# Building a minibinder against a twin-arginine translocation signal domain-containing protein from *Halarchaeum*

How does a small protein hold on to this target? We start with the two chains.

Target sequence: MDRRTLLRGAGTVALAALAGCAGTESAESSLLVASEDFHFDDDGALVVTAVVSNVGDARHGATVVFAPEVNGELVERRIEVELGAHETRAVETTYGDVDEADVSSLELSVSLEDVR

Starting binder, 67 residues: MSDDDYREFSFKFDPDQLDEEEELLENDDFDKLVEGAEEDDKESRKKILKKHKKEFLEFIKELKKKS

Predicted starting complex, target first:
Amino acid sequence: MDRRTLLRGAGTVALAALAGCAGTESAESSLLVASEDFHFDDDGALVVTAVVSNVGDARHGATVVFAPEVNGELVERRIEVELGAHETRAVETTYGDVDEADVSSLELSVSLEDVR
Amino acid sequence: MSDDDYREFSFKFDPDQLDEEEELLENDDFDKLVEGAEEDDKESRKKILKKHKKEFLEFIKELKKKS
Repeated sequence: MDRRTLLRGAGTVALAALAGCAGTESAESSLLVASEDFHFDDDGALVVTAVVSNVGDARHGATVVFAPEVNGELVERRIEVELGAHETRAVETTYGDVDEADVSSLELSVSLEDVR
Repeated sequence: MSDDDYREFSFKFDPDQLDEEEELLENDDFDKLVEGAEEDDKESRKKILKKHKKEFLEFIKELKKKS
């Protein structure tokens, strides 16, 4: 399986390491972006999807950072999520002002920040 | 914008029923997987499960390893 959609920011690992000096469950190792994808809906608008999973036994939260770069312009969106133990959450966001007909390039990344 | 532009769908997998849920997903029995969801949500949930089937299967397998 190609796992490029599972890339996460290195900074969140550092924060978890500082918080976890005493061997607590790490949010960094519990929350992951399992999948990211995009498509265009029936109106031609860009839809970005992230699947975020909690493999841990505790409730964890993060900011999901959607970072599509459309025609070289980054159009970031942020949503707060909290996931209980063993929960997977699919989040979709629609860019109503991004029309398929006007897209010449699109690079998508999704990451987690403020993992707690 | 965030109310209109975001949709979220939670998928909770019962640790006591992981074998059954894995089997349903492996057999593409999406109707059964979303049986308890709100009718308005069912098509969206099935599309998400179908599109990300491999990732959901891997998640279930990780949960089974911890069990």

The binder grips with two elements. Its first strand, Y6 to F11, lies along a target strand, and the backbones of R7, F9 and F11 hydrogen-bond with those of the target's E92, A90 and T88. Its third helix lies alongside. There I48 packs on the target's A90, K51 pairs with D37, H52 hydrogen-bonds to S35, and F59 nestles among S53, N54, V55, H86, E87 and T88. Just before the strand, D5 bonds through its backbone to T93 and T94.

Everything here is computed, contacts and outcomes alike: a structure prediction model judges each interface, and no assay has tested one. Each variant is compared with the baseline, the best design so far.

## D5N/F9L/F59S

Consider D5N/F9L/F59S. Does it raise, lower, or preserve binding to the target? The prediction is that it lowers it, by a lot. In the baseline, D5 and F9 make backbone hydrogen bonds, while F59 covers a broad patch of the target. In the variant, none of the three keeps a reliably predicted position. Swapping a large aromatic ring for a small serine at 59 may contribute, but the three edits came together and can't be separated. The baseline stays as it was.

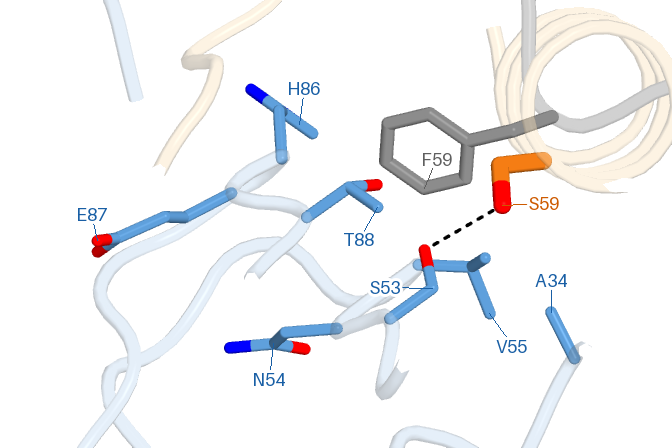
Close-up of F59S, with the old side chain gray, the new one orange and the target's A34, S53, N54, V55, H86, E87 and T88 blue. In every panel, a dashed line is a polar contact in that particular model; the discussion ignores those that don't recur across predictions.

## H52Y/F59H

I'm worried H52Y/F59H might wreck binding. Should I be? Somewhat: binding is predicted to worsen, though not to collapse. Y52 gives up the hydrogen bond to the target's S35 and packs on S35, T49 and V51 instead. H59 touches fewer residues than F59 did, but its side chain gains hydrogen bonds to T88 and to the backbone of H86. The binder also shifts, and M1 no longer packs on the target's R77. The lost bond at 52 may matter, but the pair doesn't tell us which edit costs more. The baseline is unchanged.

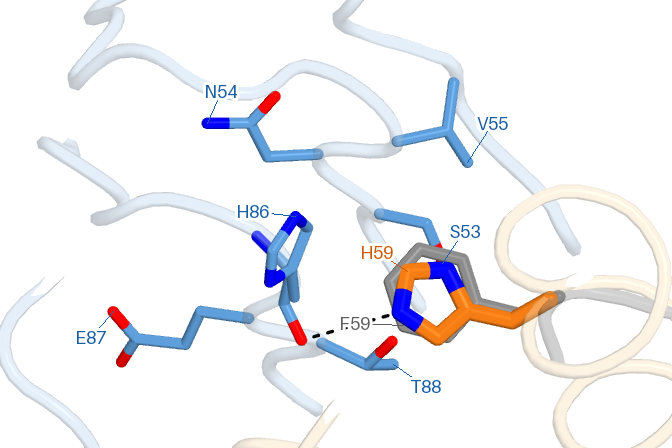
Close-up of F59H, with the old binder laid onto the new pose and the target's S53, N54, V55, H86, E87 and T88 drawn.

## F9Y/E21Y/F59H

Here is F59H again, in new company. Should I expect F9Y/E21Y/F59H to leave binding to the target intact, or change it? Change it, for the better, according to the model. Y9 keeps the backbone pairing with the target's A90, and position 21 has no steady target contact before or after. H59 again hydrogen-bonds to T88 and the backbone of H86, while still packing on S53, V55 and H86. Those polar contacts are a plausible source of the gain, but the trio doesn't isolate them. All three edits are carried forward into the new baseline.

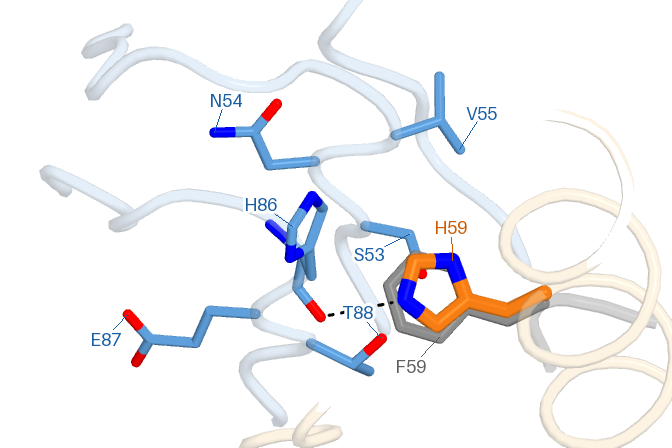
Close-up of F59H, with the target's S53, N54, V55, H86, E87 and T88 drawn.

## R7N

Estimate whether R7N improves, impairs, or maintains binding. It likely impairs it, the model says. This is a single edit, so the drop belongs to position 7. Yet the backbone pairing with the target's E92 survives, so the listed contacts don't explain the result. One inference is charge: arginine is positive and sits beside an acidic glutamate, whereas asparagine is neutral. R7 stays in the baseline.

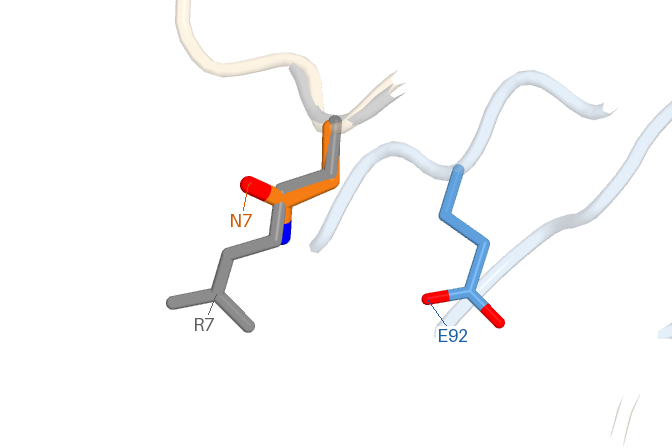
Close-up of R7N beside the target's E92.

## P15D/I48F/H59F

If we make P15D/I48F/H59F, do we lose affinity? Yes, predicted affinity falls, and steeply. That may surprise you, because contacts are gained. D15 hydrogen-bonds to the target's H86, and F48 spreads over T49, V51, A90 and E92, where I48 packed only on A90. F59, however, lacks the hydrogen bonds that H59 made to T88 and the backbone of H86. Phenylalanine's side chain can't replace them, which may be part of the cost, but three edits are mixed here. None is kept.

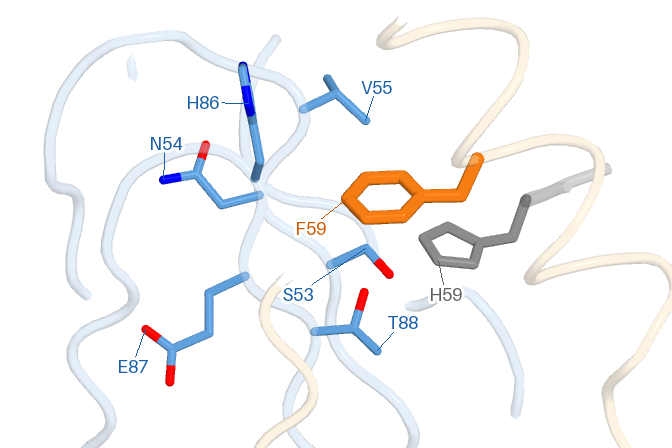
Close-up of H59F, with the target's S53, N54, V55, H86, E87 and T88 drawn.

## K12R/F56L

Consider K12R/F56L. Does it raise, lower, or preserve binding to the target? It is predicted to lower it. R12 reaches further than K12, packing on the target's G84 and E87 and hydrogen-bonding to the backbone of A85. L56 still packs on T88, as F56 did. But the pose shifts: I48 leaves A90, and K51 trades its salt bridge with D37 for one with E92. Losing the I48 packing may outweigh the local gains, though neither edit can be blamed alone. The baseline holds.

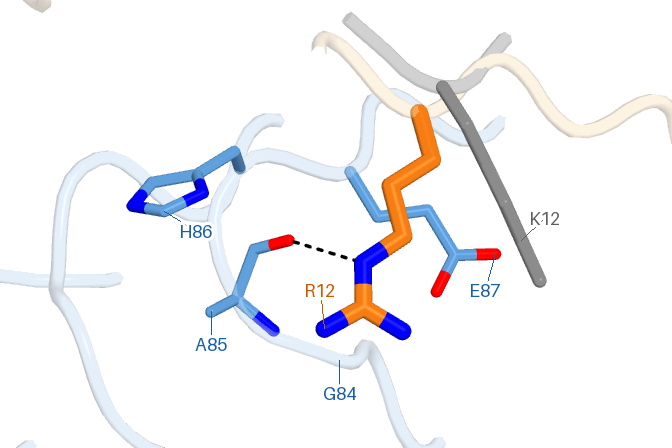
Close-up of K12R, with the target's G84, A85, H86 and E87 drawn.

## I48E

I'm worried I48E might wreck binding. Should I be? Yes, binding is predicted to worsen badly. I48 packs on the target's A90, and with glutamate in its place the model finds no dependable arrangement at this position. The edit stands alone, so the loss is its own. The likely reason is polarity: a charged side chain is a poor substitute for a greasy one against alanine. I48 remains.

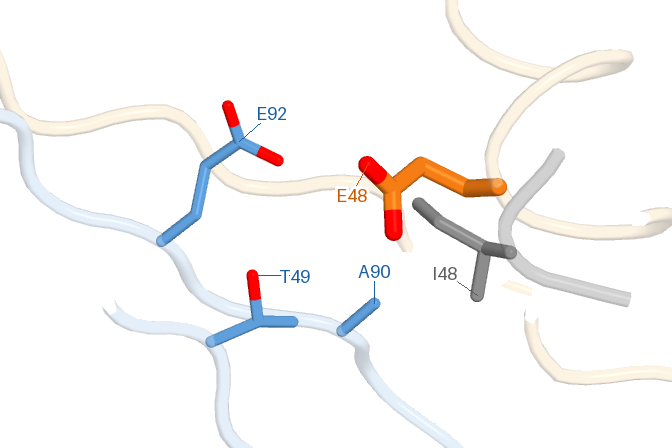
Close-up of I48E, with the target's T49, A90 and E92 drawn.

## D5Q/F11H/E55Q

Should I expect D5Q/F11H/E55Q to leave binding to the target intact, or change it? Change it, for the worse, and by a wide margin in the prediction. Would the contacts have warned you? Hardly. Q5 hydrogen-bonds to the target's R77 and keeps its backbone bonds, H11 still pairs with T88, and Q55 still packs on A34 and S35. The salt bridge between K51 and the target's D37 disappears, but that alone doesn't clearly account for so large a drop. The baseline doesn't change.

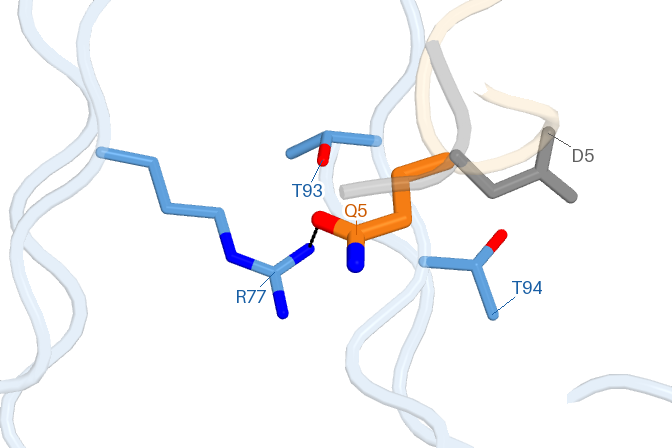
Close-up of D5Q, with the target's R77, T93 and T94 drawn.

## S10A

Estimate whether S10A improves, impairs, or maintains binding. It likely improves it, by the model's reckoning, even though a hydrogen bond to the target's E87 is lost. A10 packs on E87 and R89 instead. The pose shifts, and E8 now packs on R89 rather than on I79 and V91. Perhaps a small nonpolar side chain, with no hydrogen-bonding group to satisfy, simply fits more easily here. With one edit, the gain can be assigned to position 10. A10 joins the baseline.

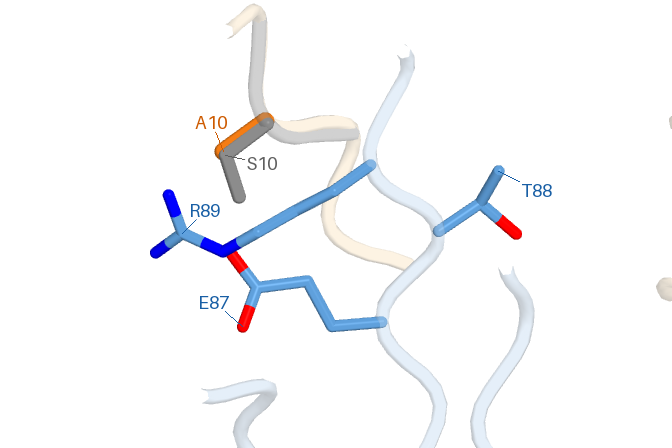
Close-up of S10A, with the old binder laid onto the new pose and the target's E87, T88 and R89 drawn.

## F13L/E55D

If we make F13L/E55D, do we lose affinity? Yes, a large loss is predicted. F13 has only marginal contact with the target's H86 and T88, while E55 packs on A34 and S35. In the variant, neither position is placed with confidence. Aspartate carries the same charge as glutamate but is shorter, so it may reach those two residues less well. F13L could matter too, and the pair leaves that open. Both edits are dropped.

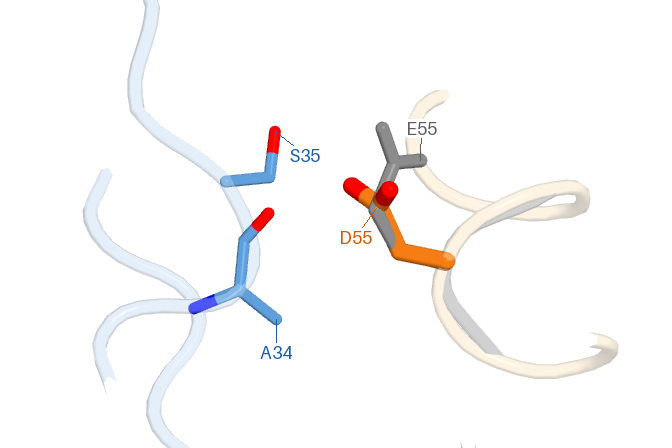
Close-up of E55D, with the variant laid onto the earlier design's pose and the target's A34 and S35 drawn.

## A10M/F11H

Consider A10M/F11H. Does it raise, lower, or preserve binding to the target? It lowers it sharply, in the model's view. A10 packs on the target's E87 and R89, and F11 pairs through its backbone with T88. After the edits, neither residue has a trustworthy position. Methionine is much bulkier than alanine and may crowd the strand, but F11H came along with it, so the cause stays shared. The baseline keeps A10 and F11.

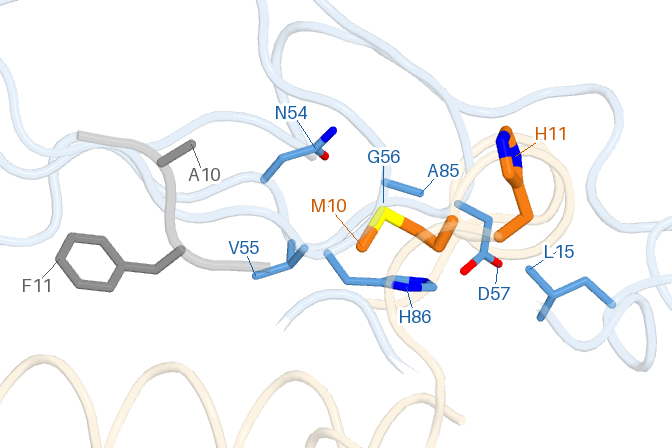
Close-up of A10M and F11H, with the variant laid onto the earlier design's pose and the target's L15, N54, V55, G56, D57, A85 and H86 drawn.

## D5N/Y21F

I'm worried D5N/Y21F might wreck binding. Should I be? A little: binding is predicted to worsen, without falling apart. N5 pairs through its backbone with the target's T94, where D5 bonded to T93. F21 loses a faint touch on the target's R8, and E8 gains packing on V91. These changes are small and mixed, and they don't explain the decline. Neither edit is kept.

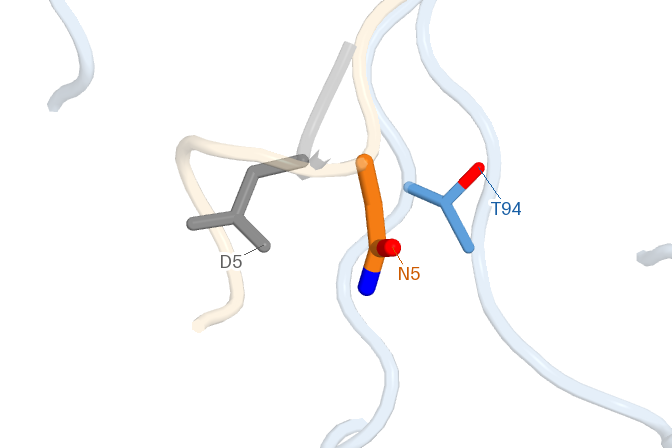
Close-up of D5N beside the target's T94.

## D4P/Y6S

Should I expect D4P/Y6S to leave binding to the target intact, or change it? Change it, for the better, the prediction says. Position 4 has no steady target contact either way. Y6 packed on the target's I79 and V91. S6 leaves them, hydrogen-bonds to T93 and packs on it, while E8 picks up V91 as the pose shifts. A small polar side chain may suit threonine well, although D4P could share the credit. Both edits enter the baseline.

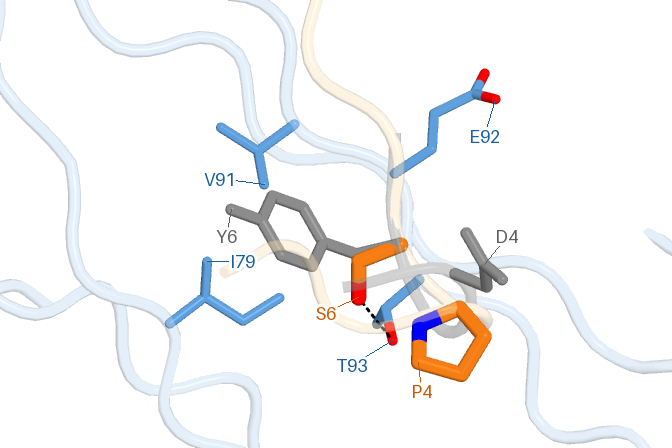
Close-up of D4P and Y6S, with the target's I79, V91, E92 and T93 drawn.

## A10R/F11S

Estimate whether A10R/F11S improves, impairs, or maintains binding. It likely impairs it, and severely, by this prediction. A10 packs on the target's R89, and F11 holds T88 through its backbone; the variant places neither securely. Arginine at 10 would bring positive charge close to a positive residue, a plausible source of repulsion. Still, F11S may be as much to blame. The baseline stands.

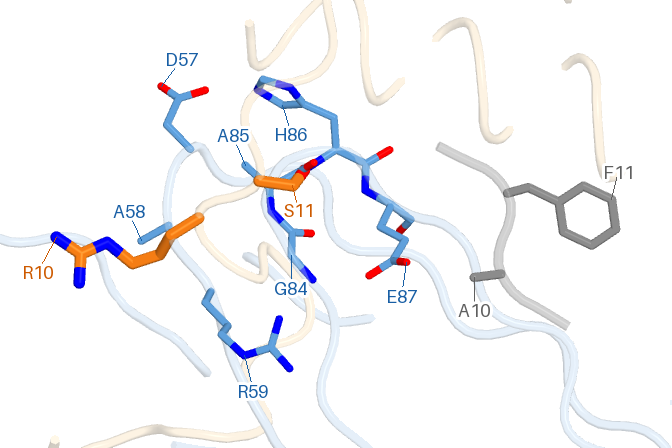
Close-up of A10R and F11S, with the variant laid onto the earlier design's pose and the target's D57, A58, R59, G84, A85, H86 and E87 drawn.

## D5L/H52M

If we make D5L/H52M, do we lose affinity? Yes, and the predicted fall is large. In the baseline, D5 forms a salt bridge with the target's R77, and H52 hydrogen-bonds to S35 while packing on S35 and V51. Leucine carries no charge and methionine is a poor hydrogen-bonder, so both polar links are probably weakened. How the damage divides between them is unknown. D5 and H52 stay.

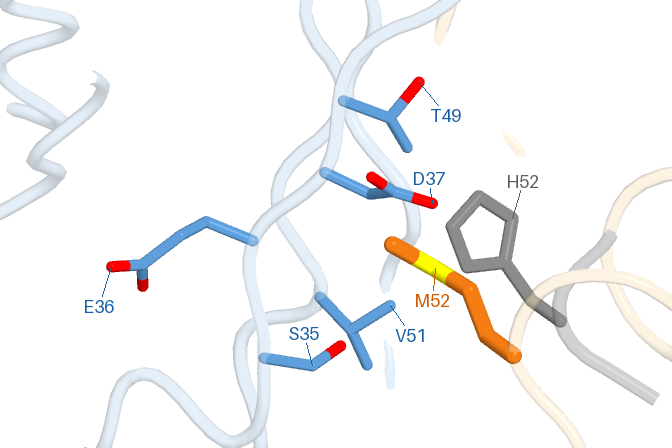
Close-up of H52M, with the target's S35, E36, D37, T49 and V51 drawn.

## D5Y

Now position 5 by itself. Does D5Y raise, lower, or preserve binding to the target? It is predicted to preserve it, near enough. Y5 loses the salt bridge with the target's R77 but packs on that same residue, and the backbone pairing with T94 remains. An aromatic ring can lie well against arginine, which may make up for the missing charge. With no improvement to bank, the baseline keeps D5.

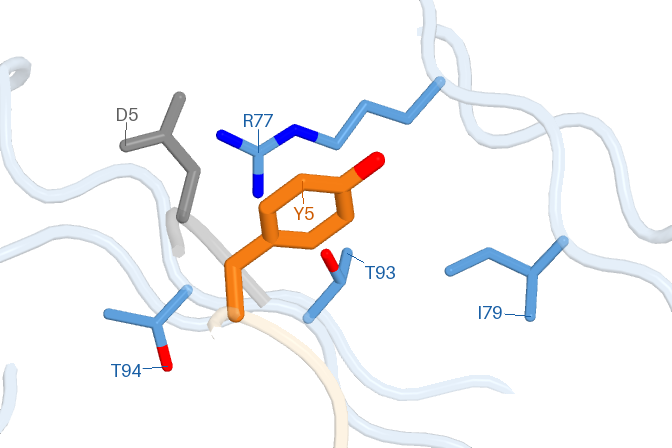
Close-up of D5Y, with the target's R77, I79, T93 and T94 drawn.

## F11M

I'm worried F11M might wreck binding. Should I be? Yes, a severe loss is predicted, and this time F11 is edited alone. Its only listed target contact is the backbone pairing with T88, which any residue might offer in principle, yet M11 isn't confidently placed. The contacts don't say why. Perhaps the aromatic ring supports the binder's own fold, a job that methionine does less well. F11 is retained.

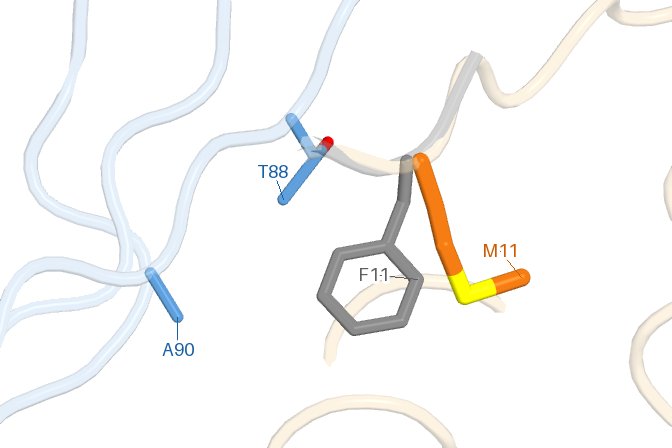
Close-up of F11M, with the target's T88 and A90 drawn.

## The best design

The best design is therefore the baseline carrying D4P/Y6S/F9Y/S10A/E21Y/F59H, predicted to be far better than the start.

Best binder: MSDPDSREYAFKFDPDQLDEYEELLENDDFDKLVEGAEEDDKESRKKILKKHKKEFLEHIKELKKKS

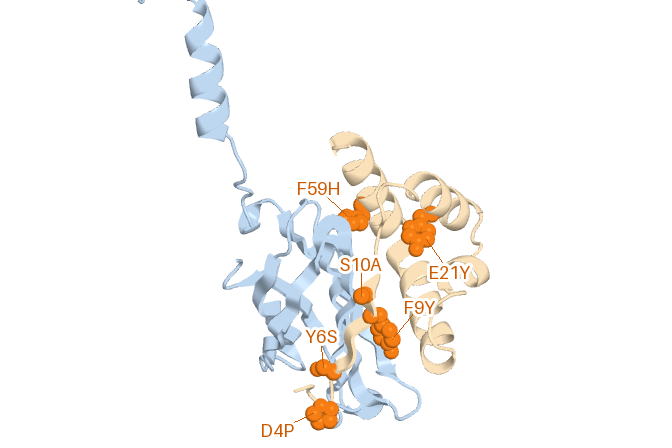
The whole final complex, with the target pale blue, the binder pale orange and the side chains that differ from the start shown as orange spheres.

## What this target wants from a binder

What do the predictions favor? First, a strand whose backbone pairs with the target's E92, A90 and T88, through positions 7, 9 and 11. Pairing isn't enough, though. Position 7 favors arginine over asparagine, and position 11 wants phenylalanine: methionine alone is costly there, and histidine and serine appear only in losing combinations.

Between them, position 10 should be small and nonpolar beside the target's R89. Alanine beats serine outright, while methionine and arginine fared badly alongside F11 edits. At position 6, serine suits T93, with some doubt because D4P came with it. At position 5, facing R77, aspartate and tyrosine look equivalent; asparagine, glutamine and leucine did worse, but always in company.

On the helix, position 48 needs a greasy side chain against A90. Glutamate is clearly disfavored, and the larger phenylalanine is doubtful. Histidine at 52, bonding to S35, and glutamate at 55, beside A34 and S35, are best left alone, though no variant tested either singly. Lysine at 51 offers a salt bridge to D37. Histidine at 59 can hydrogen-bond to T88 and the backbone of H86, but its benefit is unproven alone: it appeared in one better variant and one worse.

Above all, avoid counting contacts as if they were affinity. Several variants kept or gained contacts and were still predicted to bind less well.